# Editing an antibody against a HigA family antidote protein

Target, an addiction module antidote protein of the HigA family: MLVPPGEVLLEEFLRPMAISQYRLAQAIDVPESRINAIVKGQRAITADTDLRLCRFFGLSEGFWLRMQTSHDLKLTKQALASVLPAIKPLQQI

Starting antibody Fv: VH: EVQLVESGGGLVKPGGSLKLSCAASGFTIYRAKMSWVRQSPEKRLEWVAEVIPNDDETYYPDTLTGRFTISRDNAKNTLYLEMTSLRSEDTAMYYCASTIDGLEYWGQGTLVTVSA VL: DIVMTQSPSSLAVSVGEKVTMSCRSSQSLLKKYSKVNMLAWFQQKPGQSPKMLIYWASNRASGVPDRFTGSGSGTDFTLTISSVQAEDLAVYYCKQDYKGITFGGGTKLEIK

In silico complex, binder last:
């Protein structure tokens, strides 16, 4: 399942908790436009943003970064479906 | 201080239309989840409409889709519920509600009676 | 729709007694990532509009006395009043907002 981190932020945190993007941006001291771009999938979550969000929501550091990485890997693995089998592991002879 | 004051209720015949208003103070309605909830004469509570914070996206229960429209006027800090094709089962006290950071505040309600 | 079932439909107790009432949902109200249960409790005194008591299953709303406690997770939730007062005469409703919004049928608390 490919779930973008911005969708998780919106559908699992902001909407259920009735926290506006404005309120979140103020709480973590970032521009509201950053939150909007993350929610829309136009901006990746960086380490700076991850730490701010994790502090605010009481999550373990890297929660958002790990989700971003997992999403990007799954998406890229699908795109490389014909390429990766052609790469032989170093210890195969 | 959060305050919500509903108005526009009254007696209307079946098939008629009515537009309810909810004047909000103490917060900006664009920044809150805004809802309409009604209570029947039998005291059953039913959600009627909702609009999302920072967005014009609206939601309705399947049973009411197409007859009721929620909207807001951010300049007047006022929420509206437009009701059309009214039926006797729409008779209820209509409450305006706001939700901010999980905390929900309700107005005093406005009574809508639909009868011939 | 998520069906909310409250029990009992009514009960009567004396001042100072402990009261427990139940709310059950037809599906889990627990958000996977945030771990928030999307369940709230409301009190409606005679002639008044509903007032929020508990949000996110166990958080007391502002100004709510600590004798009111919300507990439970997933599909089974409980509102407890540790020592009932005369002013607690009301109907108590649970509400879910996990998907859409639905209310339970209410539990009427009467004081003997």
């Amino acid at each position: 399942m490919l779930v973008p981190p911005g969708e998780v932020l919106l559908e699992e945190f902001l909407r259920p908790m009735a926290i506006s993007q404005y309120r979140l941006a103020q709480a973590i001291d970032v521009p509201e436009s950053r939150i909007n771009a993350i929610v829309k999938g136009q901006r990746a979550i960086t380490a700076d943003t991850d730490l701010r969000l994790c502090r605010f929501f009481g999550l373990s550091e890297g929660f958002w970064l790990r989700m971003q990485t997992s999403h990007d890997l799954k998406l890229t693995k699908q795109a490389l479906a014909s390429v990766l089998p052609a790469i032989k592991p170093l210890q195969q002879i | 201080e959060v305050q919500l004051v509903e108005s526009g209720g009254g007696l209307v015949k079946p098939g008629g239309s009515l537009k309810l208003s909810c004047a909000a103070s103490g917060f900006t309605i664009y920044r809150a989840k805004m809802s309409w909830v009604r209570q029947s004469p039998e005291k059953r509570l039913e959600w009627v409409a909702e609009v999302i914070p920072n967005d014009d996206e609206t939601y309705y229960p399947d049973t009411l889709t197409g007859r009721f429209t929620i909207s807001r006027d951010n300049a007047k800090n006022t929420l509206y519920l437009e009701m059309t094709s009214l039926r006797s089962e729409d008779t209820a006290m209509y409450y305006c509600a706001s939700t901010i950071d999980g905390l929900e505040y309700w107005g005093q309600g406005t009574l809508v009676t639909v009868s011939a | 729709d998520i069906v909310m079932t409250q029990s009992p439909s009514s009960l009567a107790v004396s001042v100072g007694e402990k009261v427990t009432m139940s709310c059950r949902s037809s599906q889990s109200l627990l958000k996977k990532y945030s771990k928030v249960n999307m369940l709230a409790w409301f009190q409606q005194k005679p002639g008044q509009s509903p007032k929020m008591l508990i949000y996110w299953a166990s958080n007391r709303a502002s100004g709510v006395p600590d004798r009111f406690t919300g507990s439970g997770s997933g599909t089974d939730f409980t509102l407890t009043i540790s020592s009932v007062q005369a002013e607690d005469l009301a109907v108590y409703y649970c509400k879910q907002d996990y998907k859409g919004i639905t209310f339970g049928g209410g539990t009427k608390l009467e004081i003997k």

The site runs along the target's helical Val8 to Met17, through the Ala18 to Ser20 loop and into helical Gln21 to Arg23, with Glu32, Phe63 and Met67 alongside. Light-chain CDR1 covers the first stretch, while the heavy-chain loops meet Arg15 and the residues beyond it.

Antibody residues carry H: or L: and are numbered sequentially along each chain; unprefixed residues are the target's. Each variant is compared with the template, the best design so far. All structures and binding effects here are computed, not measured.

## H:Asp55Asn and L:Ser34Leu

With H:Asp55Asn and L:Ser34Leu in place, predicted binding falls sharply. In the template, H:Asp55 grazes Arg15, while L:Ser34 rests on Phe13 and hydrogen-bonds to the Glu12 backbone. Leucine cannot make that bond, and asparagine removes a charge, but the variant has no reliable pose to show which matters.

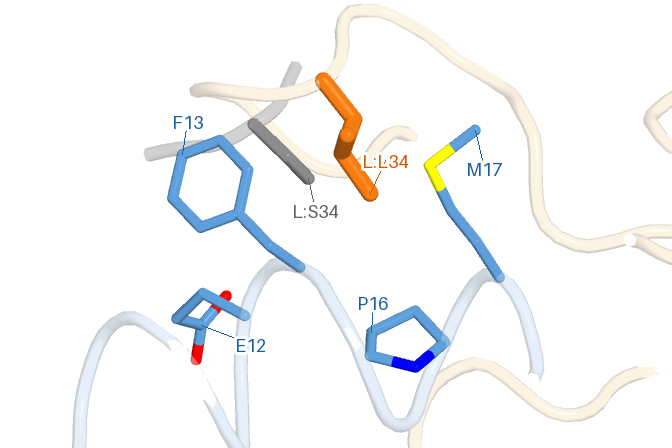
L:Ser34Leu near Glu12 and Phe13, with the old side chain gray, the new one orange and target residues blue. Dashes in these pictures mark polar contacts in a single prediction; the discussion ignores those that don't recur across predictions.

## H:Ile52Glu and L:Ser34Tyr

Introducing H:Ile52Glu and L:Ser34Tyr is predicted to lower binding greatly. Again the complex cannot be placed with confidence. H:Ile52 only brushes Arg15, so I suspect the light-chain edit: tyrosine keeps a hydroxyl, but probably holds it too far out to replace serine's bond.

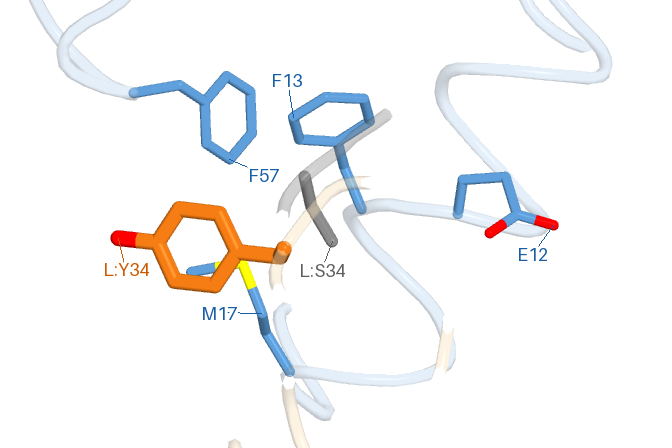
L:Ser34Tyr beside Glu12, Phe13 and Met17.

## H:Arg31Tyr and H:Asn54Asp

For H:Arg31Tyr with H:Asn54Asp, the affinity prediction goes up. H:Tyr31 gives up arginine's salt bridge to Glu32, keeps Tyr22 and adds packing on Ser20. H:Asp54 trades a hydrogen bond to Glu32 for one to the Gln21 backbone, and lies against Ser20 and Gln21. That closer fit apparently outweighs having an acid near Glu32. Both edits enter the template.

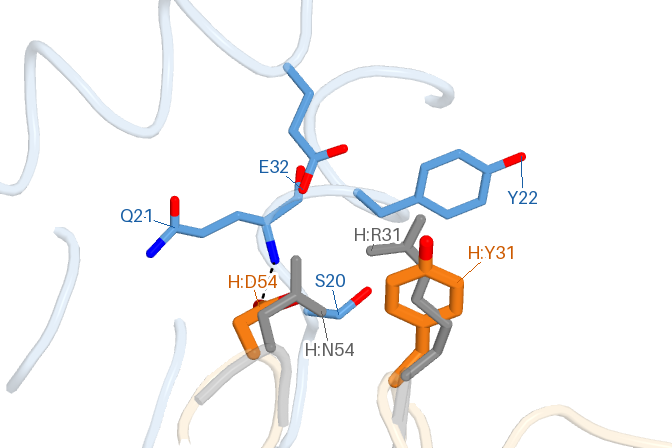
H:Asn54Asp and H:Arg31Tyr with Ser20, Gln21, Tyr22 and Glu32.

## H:Asp54Ser and H:Glu57Leu

The H:Asp54Ser, H:Glu57Leu variant loses much of its predicted affinity. Serine drops the Gln21 bond, and leucine leaves the target, where H:Glu57 was only skimming Arg15. The salt bridge that H:Asp55 makes to Arg15 in this template also goes. A new one from H:Glu50 does not appear to compensate.

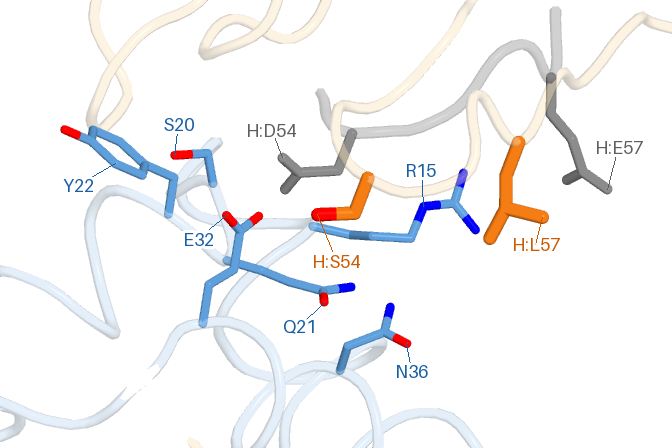
H:Asp54Ser and H:Glu57Leu around Arg15, Ser20, Gln21 and Glu32.

## H:Asp54Thr and H:Ile100Leu

With H:Asp54Thr and H:Ile100Leu, computed binding drops steeply. Position H:100 stays marginal to Ala18 either way. Threonine fails to keep the Gln21 bond, H:Asp55 loses its bridge to Arg15, and H:Asp101 packs less against Arg23, suggesting a wider loosening of the heavy chain's hold.

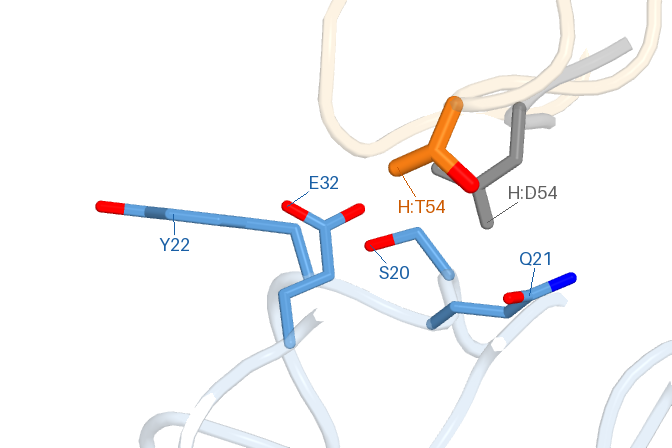
H:Asp54Thr near Ser20, Gln21 and Glu32.

## H:Asp54Gly and H:Glu57Asp

Introducing H:Asp54Gly and H:Glu57Asp should lower binding, by the prediction. Glycine gives up the Gln21 bond and H:Asp55 again loses Arg15, but H:Asp57 now forms a salt bridge to that arginine. This may be why the loss is milder than with serine or threonine at H:54.

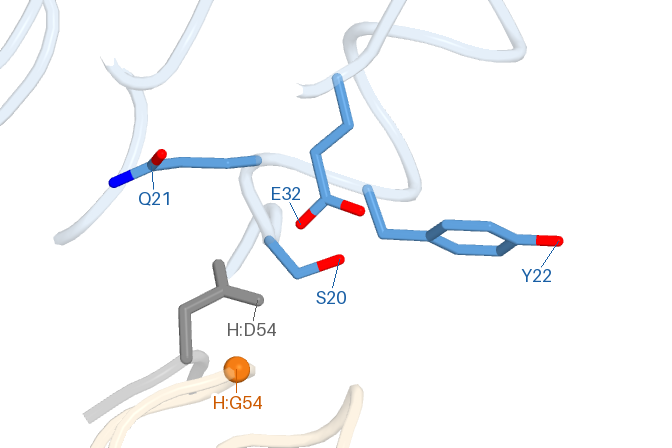
H:Asp54Gly near Ser20, Gln21 and Tyr22.

## H:Asp54Arg and H:Gly102Leu

For H:Asp54Arg with H:Gly102Leu, the affinity prediction is far down. No dependable pose emerges. Arginine might suit Glu32, but it is much longer than the aspartate fitted against Gln21. H:Gly102 bonds backbone to backbone with Met17, a close approach that may leave no room for leucine.

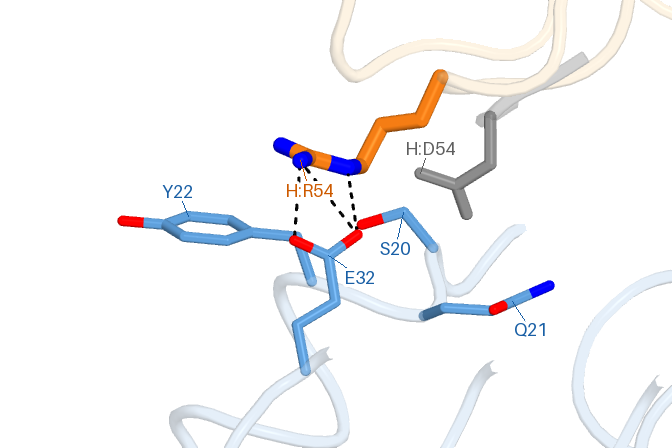
H:Asp54Arg among Ser20, Gln21, Tyr22 and Glu32.

## H:Tyr30Leu, H:Pro53Met, L:Lys31Tyr and L:Met38Thr

The variant combining H:Tyr30Leu, H:Pro53Met, L:Lys31Tyr and L:Met38Thr gains predicted affinity. Where proline packed only on Ser20, the long, flexible H:Met53 lies across Arg15, Ala18, Ile19 and Ser20. L:Tyr31 keeps lysine's contacts with Glu12 and Pro16, L:Thr38 stays on Pro16, and H:30 remains off the interface. Methionine is the plausible contributor, though it is not isolated. All four edits join the template.

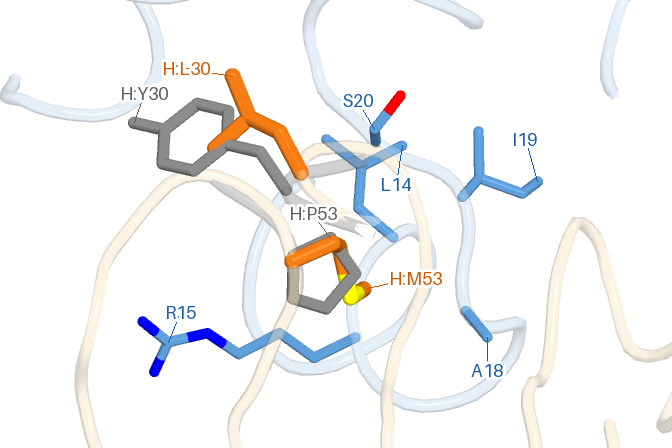
H:Pro53Met and H:Tyr30Leu with Arg15, Ala18, Ile19 and Ser20.

## H:Tyr31Ser, H:Asp54Thr, L:Tyr33Asp and L:Ser34Val

With H:Tyr31Ser, H:Asp54Thr, L:Tyr33Asp and L:Ser34Val in place, modelled binding falls heavily. There is no credible pose to inspect. In the template, L:Tyr33 packs against Val8, Glu12, Phe13, Phe63 and Met67, a largely greasy patch with one acid, and a poor home for aspartate. Valine also removes the L:Ser34 hydroxyl, and both heavy-chain edits disturb residues lying on Ser20.

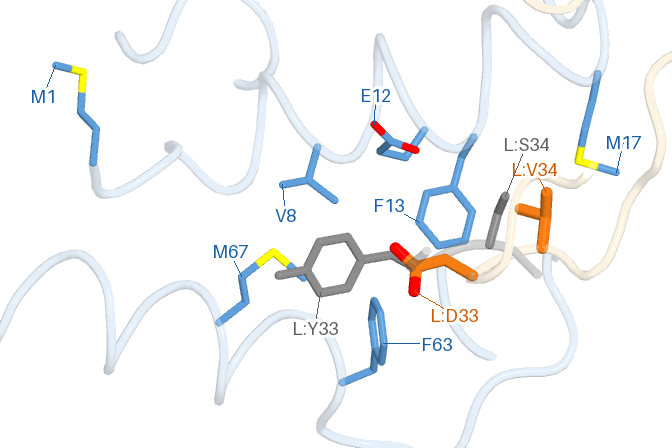
L:Tyr33Asp and L:Ser34Val by Val8, Glu12, Phe13, Phe63 and Met67.

## H:Tyr31Leu, H:Ile52Val, L:Tyr33Phe and L:Val36Pro

Introducing H:Tyr31Leu, H:Ile52Val, L:Tyr33Phe and L:Val36Pro is expected to lower binding greatly. Phenylalanine keeps the ring's packing, yet the hydrogen bonds from L:32, L:33 and L:34 to Glu12 all vanish. The proline, now against Met17, may reshape the loop. H:Leu31 keeps Tyr22 but loses Ser20, and H:Val52 gains packing on Arg15.

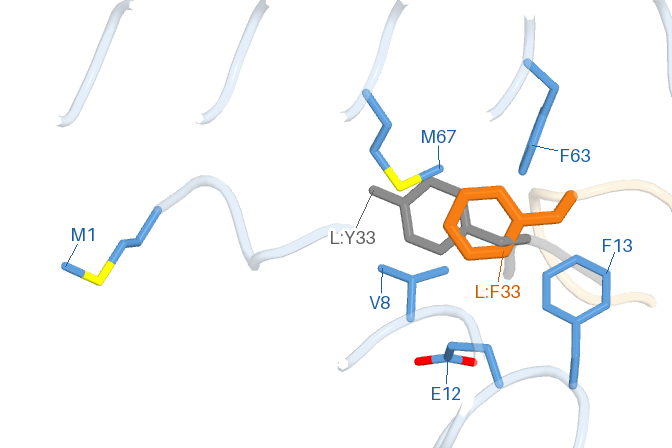
L:Tyr33Phe with Val8, Glu12, Phe13, Phe63 and Met67.

## H:Glu57Arg and L:Tyr31Leu

For H:Glu57Arg with L:Tyr31Leu, the affinity prediction goes down. H:Glu57 forms a salt bridge to Arg15 in this template; arginine reverses the charge and merely brushes Leu10. L:Leu31 still covers Glu12 and Pro16, although L:Thr38 loses Pro16. The broken bridge is the simpler explanation.

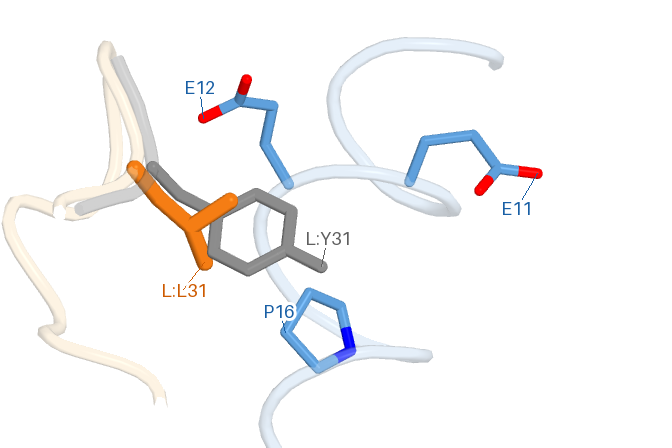
L:Tyr31Leu beside Glu11, Glu12 and Pro16.

## H:Ile100Lys and H:Asp101Trp

The H:Ile100Lys, H:Asp101Trp variant loses predicted affinity. Tryptophan keeps the backbone bond to Ala18 and the packing on Ile19, adds a backbone bond to Met17 and reaches Phe56. It forfeits the salt bridge to Arg23, which seems to be worth more. H:Lys100, like isoleucine, hardly engages the target.

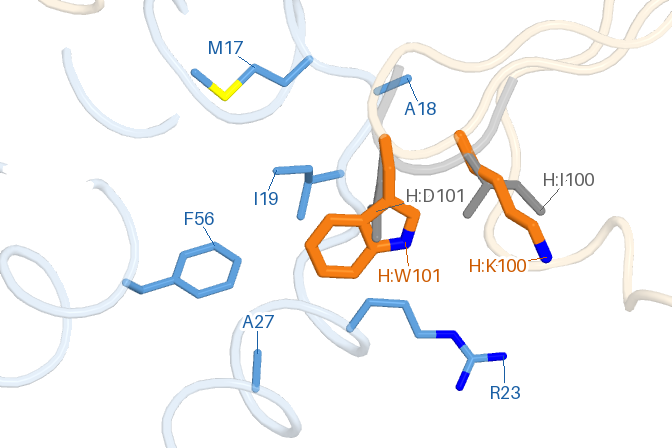
H:Asp101Trp and H:Ile100Lys near Ala18, Ile19, Arg23 and Phe56.

## H:Met53Ser and L:Trp56Val

With H:Met53Ser and L:Trp56Val, predicted binding falls. Both edits remove nonpolar bulk: serine retains only a glancing contact with Ser20, and valine no longer reaches Met17. The H:Asp55 bridge to Arg15 goes too, so the cost cannot be assigned to one site.

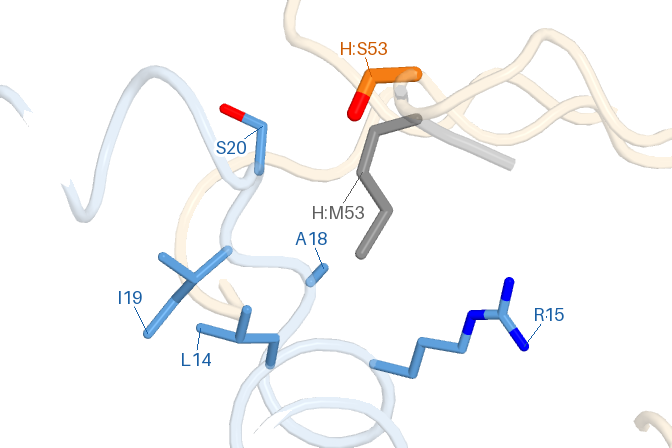
H:Met53Ser by Arg15, Ala18, Ile19 and Ser20.

## H:Met53Glu, H:Asp54Leu, L:Tyr33Leu and L:Trp56Leu

Introducing H:Met53Glu, H:Asp54Leu, L:Tyr33Leu and L:Trp56Leu is predicted to weaken binding severely. L:Leu33 holds only Phe13 of tyrosine's patch and loses the Glu12 bond. H:Glu53 keeps only Ser20, H:Leu54 drops the Gln21 bond, and H:Asp55 loses Arg15. L:Leu56 still covers Met17, so the damage probably lies with the other edits.

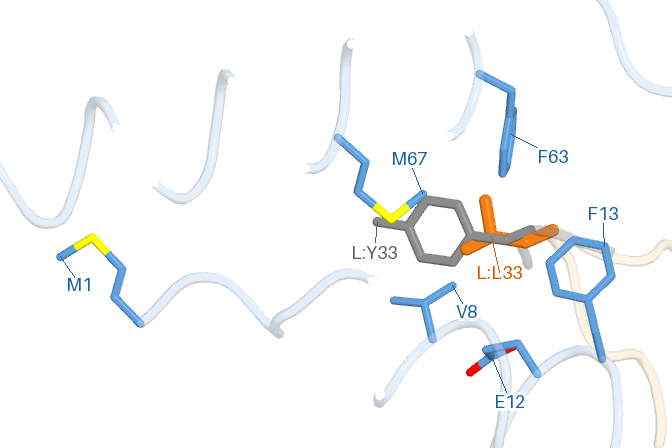
L:Tyr33Leu with Val8, Phe13, Phe63 and Met67.

## H:Asp55Trp and L:Tyr31Leu

For H:Asp55Trp with L:Tyr31Leu, the affinity prediction drops a long way. Tryptophan abandons the Arg15 salt bridge and lies against Lys40, while H:Met53 also loses Arg15. L:Leu31 again keeps its partners. Since it appeared in a milder loss with H:Glu57Arg, I read H:Asp55Trp as the costlier edit.

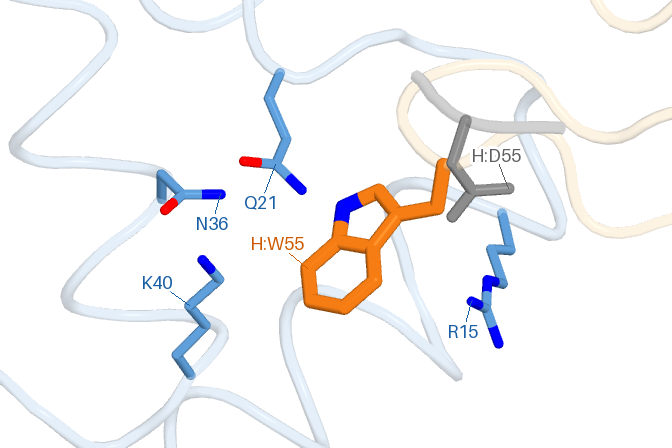
H:Asp55Trp with Arg15, Asn36 and Lys40.

## H:Tyr31Asp, H:Ile52Leu, H:Asp54Gly and H:Glu57Asp

The variant carrying H:Tyr31Asp, H:Ile52Leu, H:Asp54Gly and H:Glu57Asp roughly keeps its predicted affinity. Positions H:31 and H:54 largely let go of the target. At Arg15, however, H:Asp57 preserves the salt bridge and H:Leu52 replaces the packing lost from H:Met53. Unlike in the earlier glycine variant, H:Asp55 keeps its bridge too, which may explain the tolerance. The template is unchanged.

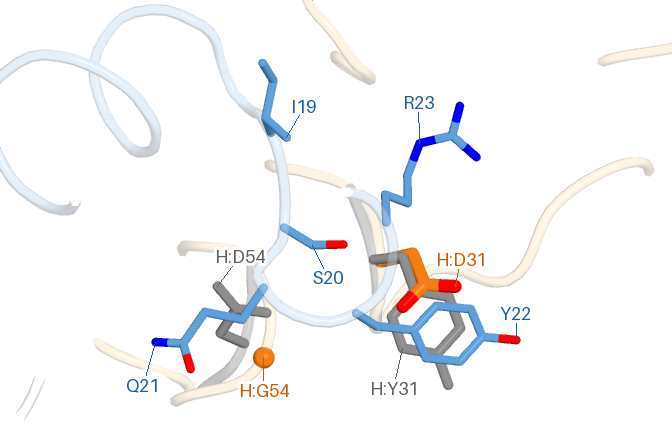
H:Asp54Gly and H:Tyr31Asp near Ser20, Gln21, Tyr22 and Arg23.

## H:Asp55Tyr, H:Gly102Val, L:Tyr31Val and L:Trp56Val

With H:Asp55Tyr, H:Gly102Val, L:Tyr31Val and L:Trp56Val in place, computed binding falls sharply. The model finds no convincing pose. The edits remove an acid from Arg15, add bulk where glycine meets Met17, and shrink the rings over Pro16 and Met17; any of these could contribute.

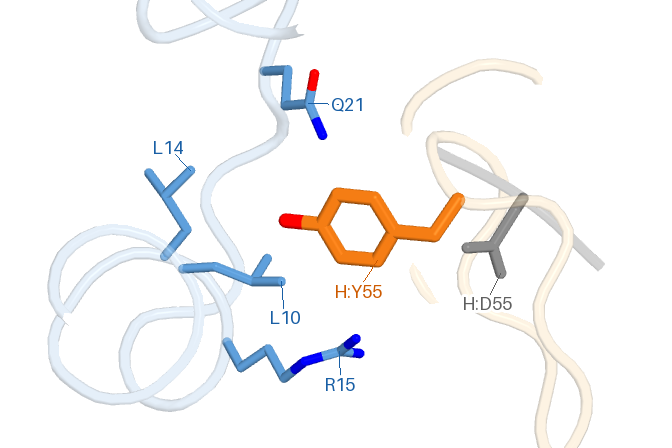
H:Asp55Tyr near Leu14, Arg15 and Gln21.

## The best design

The best design carries H:Tyr30Leu, H:Arg31Tyr, H:Pro53Met, H:Asn54Asp, L:Lys31Tyr and L:Met38Thr. It is predicted to bind far better than the start, with a confidently modelled interface.

Final sequence: VH: EVQLVESGGGLVKPGGSLKLSCAASGFTILYAKMSWVRQSPEKRLEWVAEVIMDDDETYYPDTLTGRFTISRDNAKNTLYLEMTSLRSEDTAMYYCASTIDGLEYWGQGTLVTVSA VL: DIVMTQSPSSLAVSVGEKVTMSCRSSQSLLYKYSKVNTLAWFQQKPGQSPKMLIYWASNRASGVPDRFTGSGSGTDFTLTISSVQAEDLAVYYCKQDYKGITFGGGTKLEIK

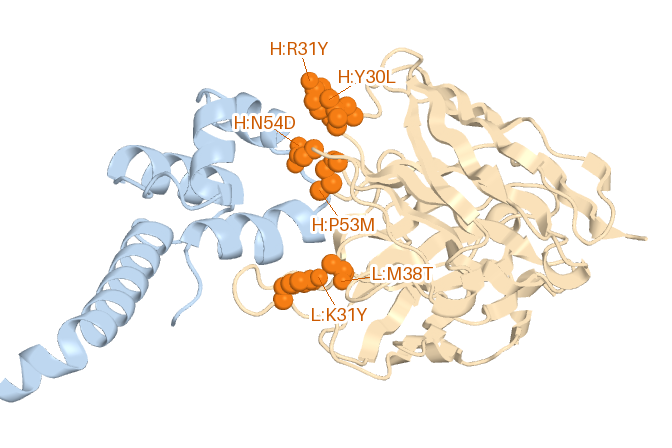
The final complex, with the target pale blue, the antibody pale orange and side chains that differ from the start as orange spheres.

## What this target wants

The predictions favor acids facing the target's arginines: aspartate at H:55 and either acid at H:57 for Arg15, and aspartate at H:101 for Arg23. Between those arginines, they favor methionine spread across the loop from H:53, with H:101 and glycine at H:102 pairing with the Ala18 and Met17 backbones. Tyrosine at H:31 and aspartate at H:54 suit Ser20 to Tyr22, but appear replaceable when Arg15 stays well held.

On the light chain, they favor tyrosine at L:33 against the Val8, Phe13, Phe63 and Met67 patch, a small serine at L:34, and a loop that keeps its hydrogen bonds to Glu12. Tyrosine at L:31 and tryptophan at L:56 cover Pro16 and Met17.

They argue against removing or reversing the acids at Arg15 and Arg23, enlarging L:Ser34 or H:Gly102, and shrinking L:Tyr33 or H:Met53. Because every variant combines edits, each of these preferences remains an inference.